The target was the phosphinothricin acetyltransferase YwnH: MPARTRQLASPAIPSSPTPQPQIRLARRADLPAIVDLFNATIPGRTATAQLEPFTVEERVPWFEASTPHERPLWVAEDPAGEVVAWVGLSDFYIRAAYKPTAQVSIYLRDDQRGAGLGGRLLDHVIAEAPKAGVHALIGLVFAHNAPSLRLFESRGFERWGHMPRVANMDGVWRDLVHVGRHVS

The starting design was a 64-residue minibinder: DQMDTVFRLYKRYLEENGGDKTLEELAYALLDKLARTGDGPAYSMLTPEEKDEIVEELVRRIRA

Backbone model:
């Protein structure tokens, strides 16, 4: 008689996958969480050139520069309603010829790393960016941020530029890499 | 265009930060704030000449 104990998960009850964070456009009410996620990366001296935490008020102009149709900002919200990651598009340069080129920034809460959320966020951006009039995406990534470089490269970004020793973080010179890809 | 975004922020900034400062002073203050509080090079790597050009255009649009 074959053992069917695995069927204790009740075949008649649909098995729910582990709930994944849901990606949605950011709202102003998300800004404190967005700032917290950014600030949490500052001590590591790896993700950003910012050396001291921002206040929420300081980031309001940055938030208001985003627009749903041209420079969207998305959050990933877990099933409990917590914002656990964000990804956003911003101007690469202000000159009109650069309008079809956007910088992409992506930040995850530490406990969300290694579970594929970063890739999902980049896939979302790659699919949505052409709708926002974007032809090229550029990530600005320090050369010592190997996990971020691997993430971008896993989604077809290439190293388009390397600026040696352009950031000084606590007396240590760091290189800035431009990773880029075309999306339309 | 990207100037449309900066101009929208400038109009909001003027509403919140008026008083005795000139339009030019407020425009430079906005660009400085964006450079300090943003991500990446769009504002933080502007040359002085680029800042002047942006300020002239912002003031021109406000006066138009």
């Amino acid at each position: 008689m074959p053992a069917r104990t695995r069927q204790l998960a009740s075949p008649a009850i649909p098995s729910s996958p582990t709930p994944q964070p849901q990606i949605r456009l950011a709202r102003r009410a998300d800004l404190p969480a967005i700032v917290d996620l950014f600030n949490a990366t500052i001590p590591g001296r790896t993700a950003t050139a910012q050396l001291e935490p921002f206040t929420v008020e300081e980031r309001v102009p940055w938030f208001e520069a985003s627009t749903p149709h041209e420079r969207p900002l998305w959050v990933a919200e877990d099933p409990a309603g917590e914002v656990v990651a964000w990804v956003g598009l911003s101007d690469f340069y202000i000159r009109a010829a650069y309008k079809p080129t956007a910088q992409v920034s992506i930040y995850l809460r530490d406990d969300q790393r290694g579970a594929g959320l970063g890739g999902r966020l980049l896939d979302h951006v790659i699919a949505e960016a052409p709708k926002a009039g974007v032809h090229a995406l550029i990530g600005l990534v320090f050369a010592h941020n190997a996990p971020s470089l691997r993430l971008f490269e896993s989604r077809g970004f290439e190293r388009w530029g390397h600026m040696p020793r352009v950031a000084n973080m606590d007396g240590v010179w760091r290189d800035l890499v431009h990773v880029g890809r075309h999306v339309s | 265009d990207q100037m449309d975004t900066v101009f929208r922020l400038y109009k909001r900034y003027l509403e919140e930060n008026g008083g005795d400062k000139t339009l030019e002073e407020l425009a430079y203050a906005l660009l400085d704030k964006l450079a300090r509080t943003g991500d990446g090079p769009a504002y933080s790597m502007l040359t002085p000449e680029e800042k002047d050009e942006i300020v002239e255009e912002l003031v021109r649009r406000i006066r138009a």

The site on the target combined a helical stretch bearing E58, R59, P61, W62, E64 and A65 with strand residue D91 and the loop from F92 to R95. The binder's first two helices faced the helical stretch, while its N-terminus, third helix and the loop preceding that helix gathered around target I94. All structures and changes in binding described here were computed, and none was measured. Every swap was made in the binder, on the best design so far, called the template.

T5M+R8N was predicted to weaken binding. In the starting design's first helix, T5 rested against target A65 and R8 donated a hydrogen bond to the backbone of target E64. The variant could not be placed reliably on the target. Asparagine may have been too short to replace arginine, or methionine too long for its space, but the swaps were not tested separately.

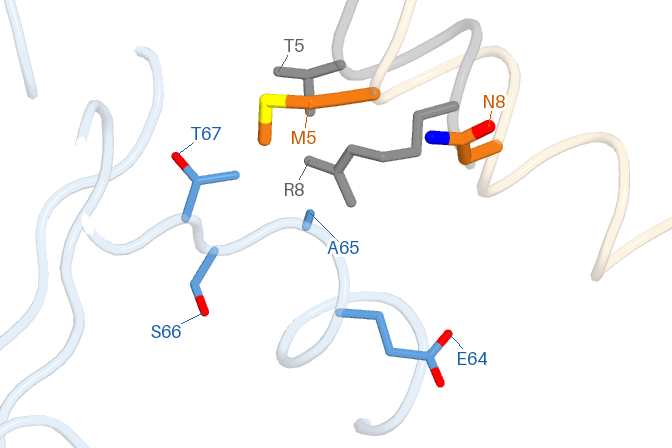
T5M+R8N near target E64, A65, S66 and T67, with old side chains in gray, new ones in orange and target residues in blue. Throughout, dashed lines are the polar contacts of just the one model drawn; the text follows the consensus of the predictions, so the two can differ.

K33H was expected to enhance affinity, and it became the template. On the second helix, lysine had only lain against target P61. Histidine kept that contact, packed on target E58 and hydrogen-bonded to its backbone, while binder T37 gave up its own bond to that backbone. A compact ring able to pack and donate a hydrogen bond at once probably suited this spot better than a flexible chain.

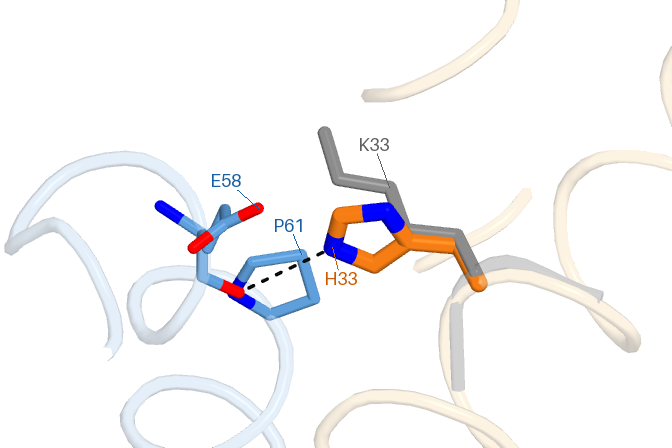
K33H beside target E58 and P61.

With R12S+H33Y, computed binding went down sharply. Binder R12 had packed against target E64 and formed a salt bridge with it, which short, neutral serine could not reproduce. Tyrosine at position 33 would also carry its polar group farther out than histidine, perhaps overshooting the backbone of target E58. No dependable pose emerged to distinguish these explanations.

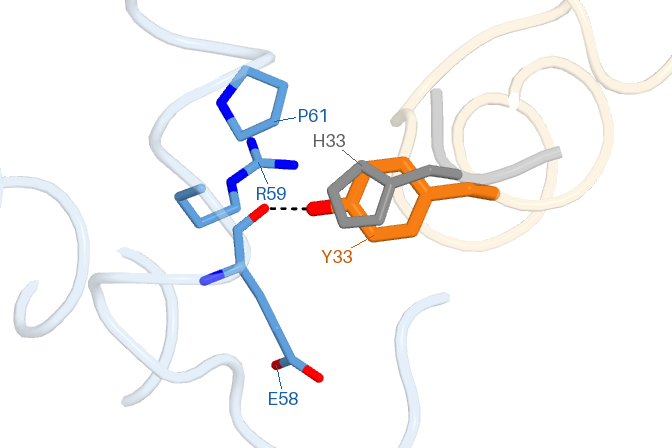
H33Y with target E58, R59 and P61.

V6I+L9F+D39E+E53Y underperformed badly in silico. In the template, V6 grazed target I94, L9 lay on target E64 and A65, and E53 paired with target R95. Loop residue D39 formed a salt bridge with target R59 and hydrogen bonds with target W62 and S105. Such a network depends on geometry, so even glutamate's extra methylene might have disturbed it. The variant's placement was too uncertain to single out any swap.

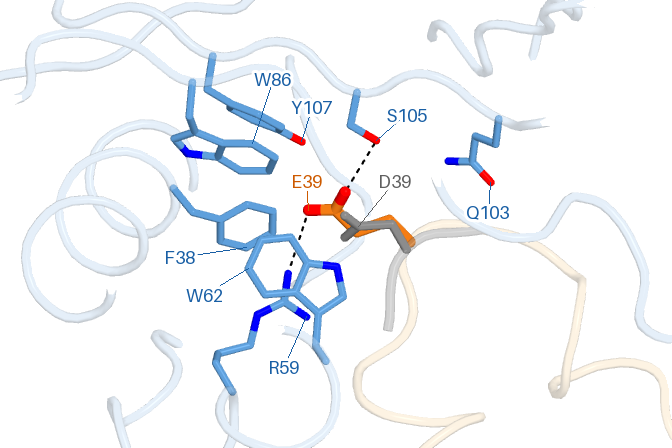
D39E among target F38, R59, W62, W86, Q103, S105 and Y107.

The modelled interface deteriorated severely with L9K+L46M. Both leucines had supplied nonpolar packing, L9 against target E64 and A65, and loop residue L46 against target I94. Lysine might seem a natural partner for E64, but the variant found no convincing pose. Replacing branched hydrophobic groups with more flexible chains, one of them charged, may have loosened both patches.

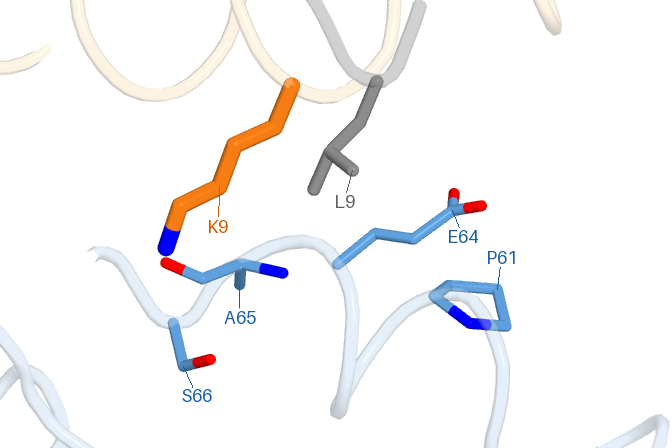
L9K, laid onto the earlier design's pose, near target P61, E64, A65 and S66.

L34M left computed binding essentially unchanged, and the template stayed as it was. Leucine and methionine both packed on target P61 from the second helix, suggesting that either nonpolar side chain of this size could do the job.

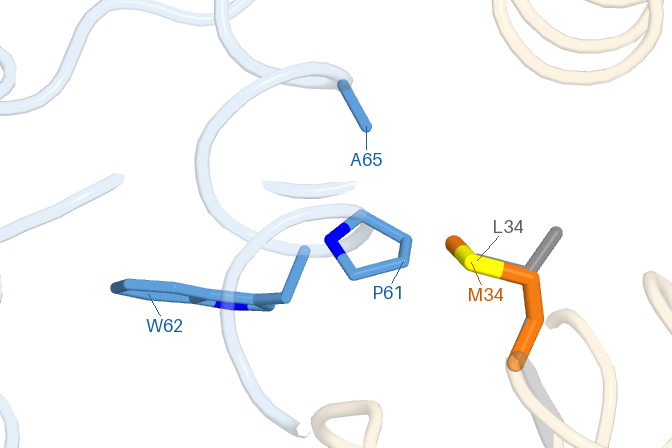
L34M near target P61, W62 and A65.

Y13W+N17H outperformed the template in silico and replaced it. Neither first-helix position had made steady contact with the target. Afterwards W13 just brushed target P61 and H17 still made no lasting contact, although binder R36 gained a salt bridge with target E58. An indirect adjustment of the helices was plausible, but the swapped residues' own contacts explained little.

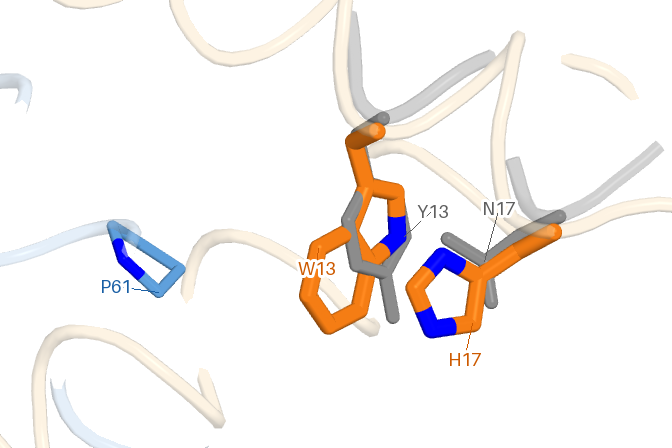
Y13W+N17H with target P61.

Computed binding went up with F7Y+Y28R+G38M+I62K, and all four swaps were carried forward. Binder positions 7, 28 and 62 had no steady target contact before or after. In the loop, G38 had only skimmed target R59 and W62, whereas methionine packed on W62, a good match between a pliable nonpolar chain and an aromatic ring.

Other contacts shifted too. Binder L9 reached target P61 and binder A42 reached target I94, while the binder's L34, D39 and M45 stopped packing on the target's P61, W62 and Y93, respectively. M38 offered the most direct explanation for the gain, though it was never tested alone.

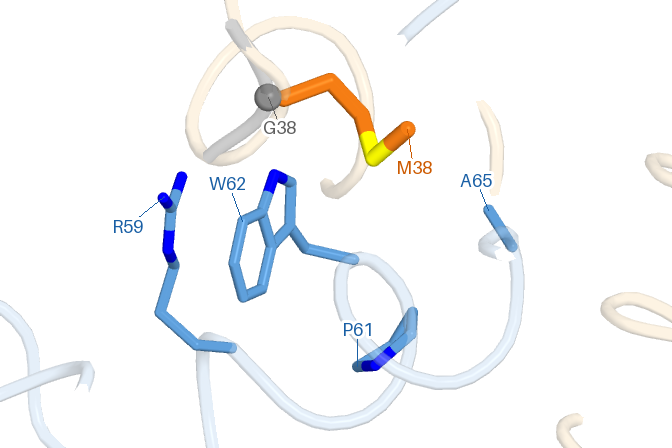
G38M near target R59, P61, W62 and A65.

L9F+E53D was expected to reduce affinity greatly. Phenylalanine touched the same target residues as leucine, P61, E64 and A65, while the shorter aspartate on the third helix lost the salt bridge with target R95. Binder H33 also let go of target E58, and binder A42 of target I94. New packing by binder M38 on target P61 and binder D39 on target W62 evidently did not compensate. The larger ring may have shifted the binder, adding to the cost of the broken charge pair.

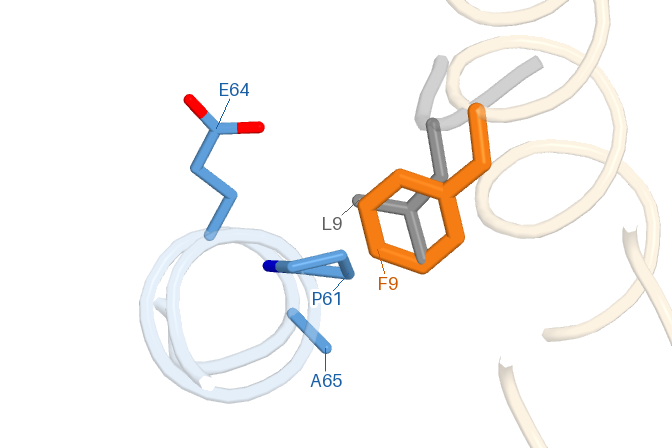
L9F against target P61, E64 and A65.

Q2Y+T37V underperformed in silico. Near the N-terminus, Q2 had packed on target D91 and hydrogen-bonded to the backbone of target Y93. Tyrosine kept the packing and reached target I94, but lost the hydrogen bond. V37 retained threonine's contact with target F54 and its backbone bond to target R59, and added packing on target E58. Binder A42 again left target I94. The extra nonpolar contact seemingly did not repay these losses.

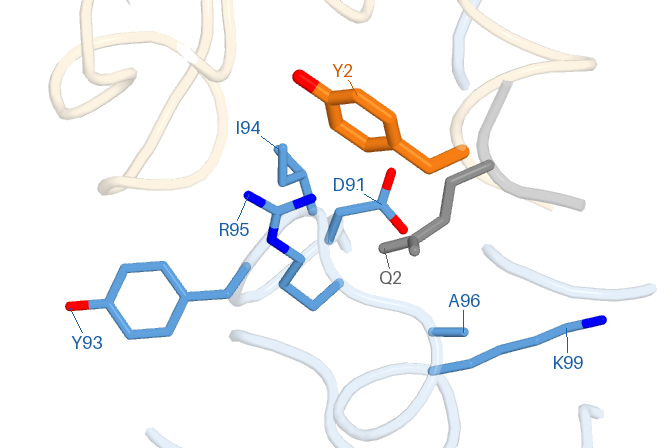
Q2Y with target D91, Y93, I94, R95, A96 and K99.

On its own, A42L was predicted to weaken binding. Alanine had sat against target D91, Y93 and I94, with its backbone hydrogen-bonded to that of target F92. Leucine added packing on F92 but lost that bond. Its binder neighbors suffered as well, P41 leaving target F92 and Y93, and Y43 leaving target I94, although binder Q2 reached target K99. The bigger side chain probably propped the loop away from the surface.

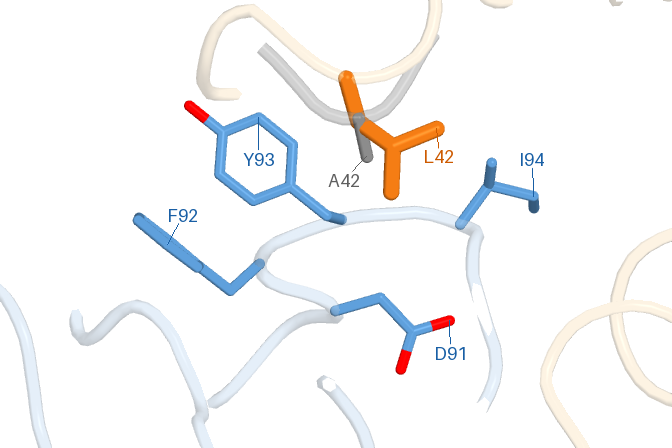
A42L against target D91, F92, Y93 and I94.

Computed binding fell steeply with L9Y+Y43F, and no trustworthy pose remained. L9 had covered target P61, E64 and A65, and loop residue Y43 had leaned on target I94. Phenylalanine preserved the ring at position 43, so crowding at position 9 seemed likelier, in keeping with the L9F variants. A role for the missing Y43 hydroxyl could not be excluded.

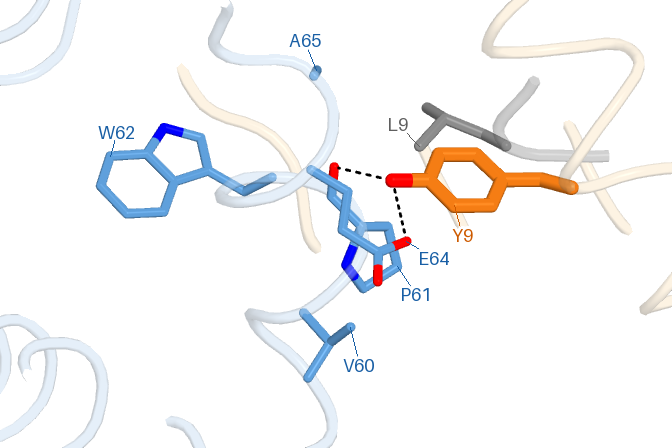
L9Y near target V60, P61, W62, E64 and A65.

The modelled interface deteriorated with Q2T+T5V+R36Y+E53Y. T2 packed on target I94 but lacked glutamine's contact with target D91 and its hydrogen bond to the target Y93 backbone. V5 lay on target A65 as threonine had. Y36 packed on target Q50 and F54, which arginine had scarcely reached, and hydrogen-bonded to Q50. Y53 lost the salt bridge to target R95, and the binder's L9 and A42 slipped off target A65 and I94, respectively. The lost polar anchors likely outweighed what Y36 added.

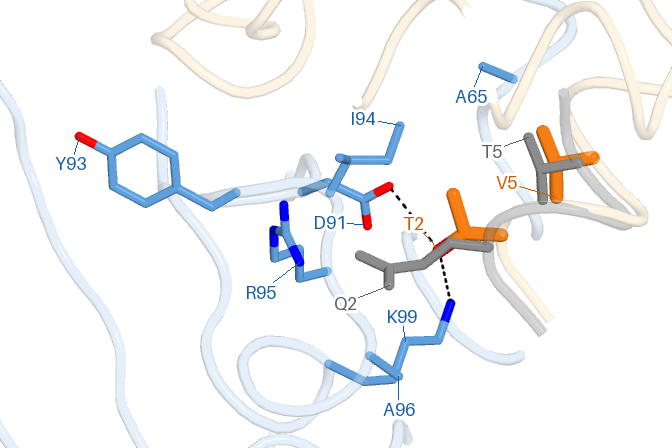
Q2T+T5V with target A65, D91, Y93, I94, R95, A96 and K99.

L34I+G40S+P41I+A42I was predicted to weaken binding drastically. L34 had only light contact with target P61, as had G40 with target Q103 and L140, but P41 and A42 seated the loop on the target segment from D91 to I94. The variant had no credible placement. Replacing glycine and proline may have reshaped the loop, and isoleucine at position 42 may have crowded it as leucine appeared to.

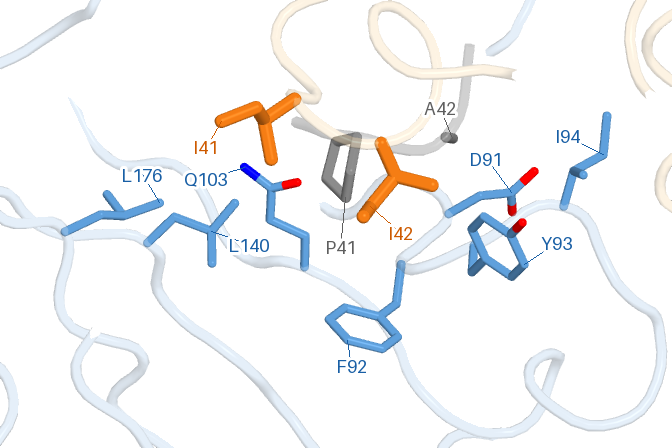
P41I+A42I near target D91, F92, Y93, I94, Q103, L140 and L176.

With L26A+E50R the modelled interface improved, and the variant became the template. Position 26, in the second helix, had no steady target contact either way. On the third helix, E50 had packed against target R95 and formed a salt bridge with it. Arginine instead hydrogen-bonded to the backbone of target I94, despite bringing its positive charge close to R95. Binder Q2 gained packing on target K99, binder A42 lost it on target Y93, and binder E16 came near the similarly charged target E57. The new backbone bond may have helped while binder E53 still paired with R95, but the contacts did not fully explain the gain.

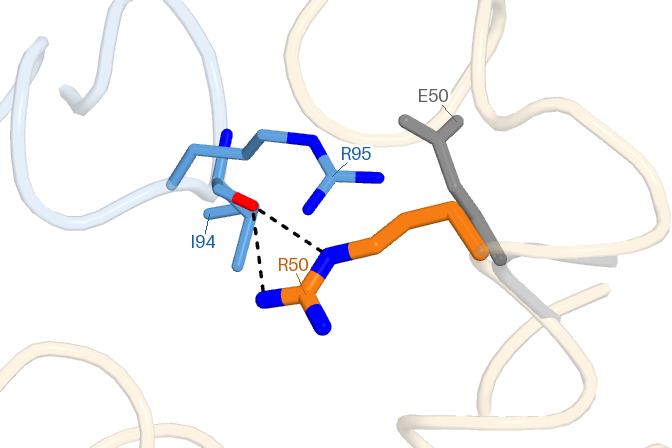
E50R beside target I94 and R95.

That variant was the best overall, with a confidently modelled interface and far better predicted binding than the start. It carried F7Y+Y13W+N17H+L26A+Y28R+K33H+G38M+E50R+I62K, and its sequence was: DQMDTVYRLYKRWLEEHGGDKTLEEAARALLDHLARTMDGPAYSMLTPERKDEIVEELVRRKRA

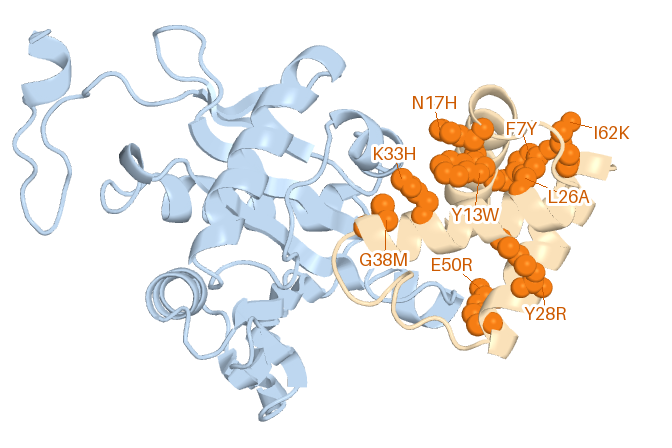
The final complex, with the target in pale blue, the binder in pale orange and side chains that differ from the start as orange spheres.

For this target, the predictions favored hydrogen bonds to exposed backbone: binder Q2 to target Y93 and R95, R8 to target E64, H33 to target E58 and R50 to target I94. They favored keeping the salt bridges from binder R12 to target E64, D39 to target R59 and E53 to target R95. The preferred packing was closely fitted, with leucine at binder position 9 over target P61 and A65, methionine at 38 on target W62, and P41, a small A42 and aromatic Y43 along target F92 to I94.

The predictions argued against aromatic or charged residues at binder position 9, bulk at 42, and shortening or neutralizing E53, or trading Q2's hydrogen bond for packing. Of the swaps that changed the outcome, only K33H and A42L were tested alone, so the other preferences remained inferences from combined changes.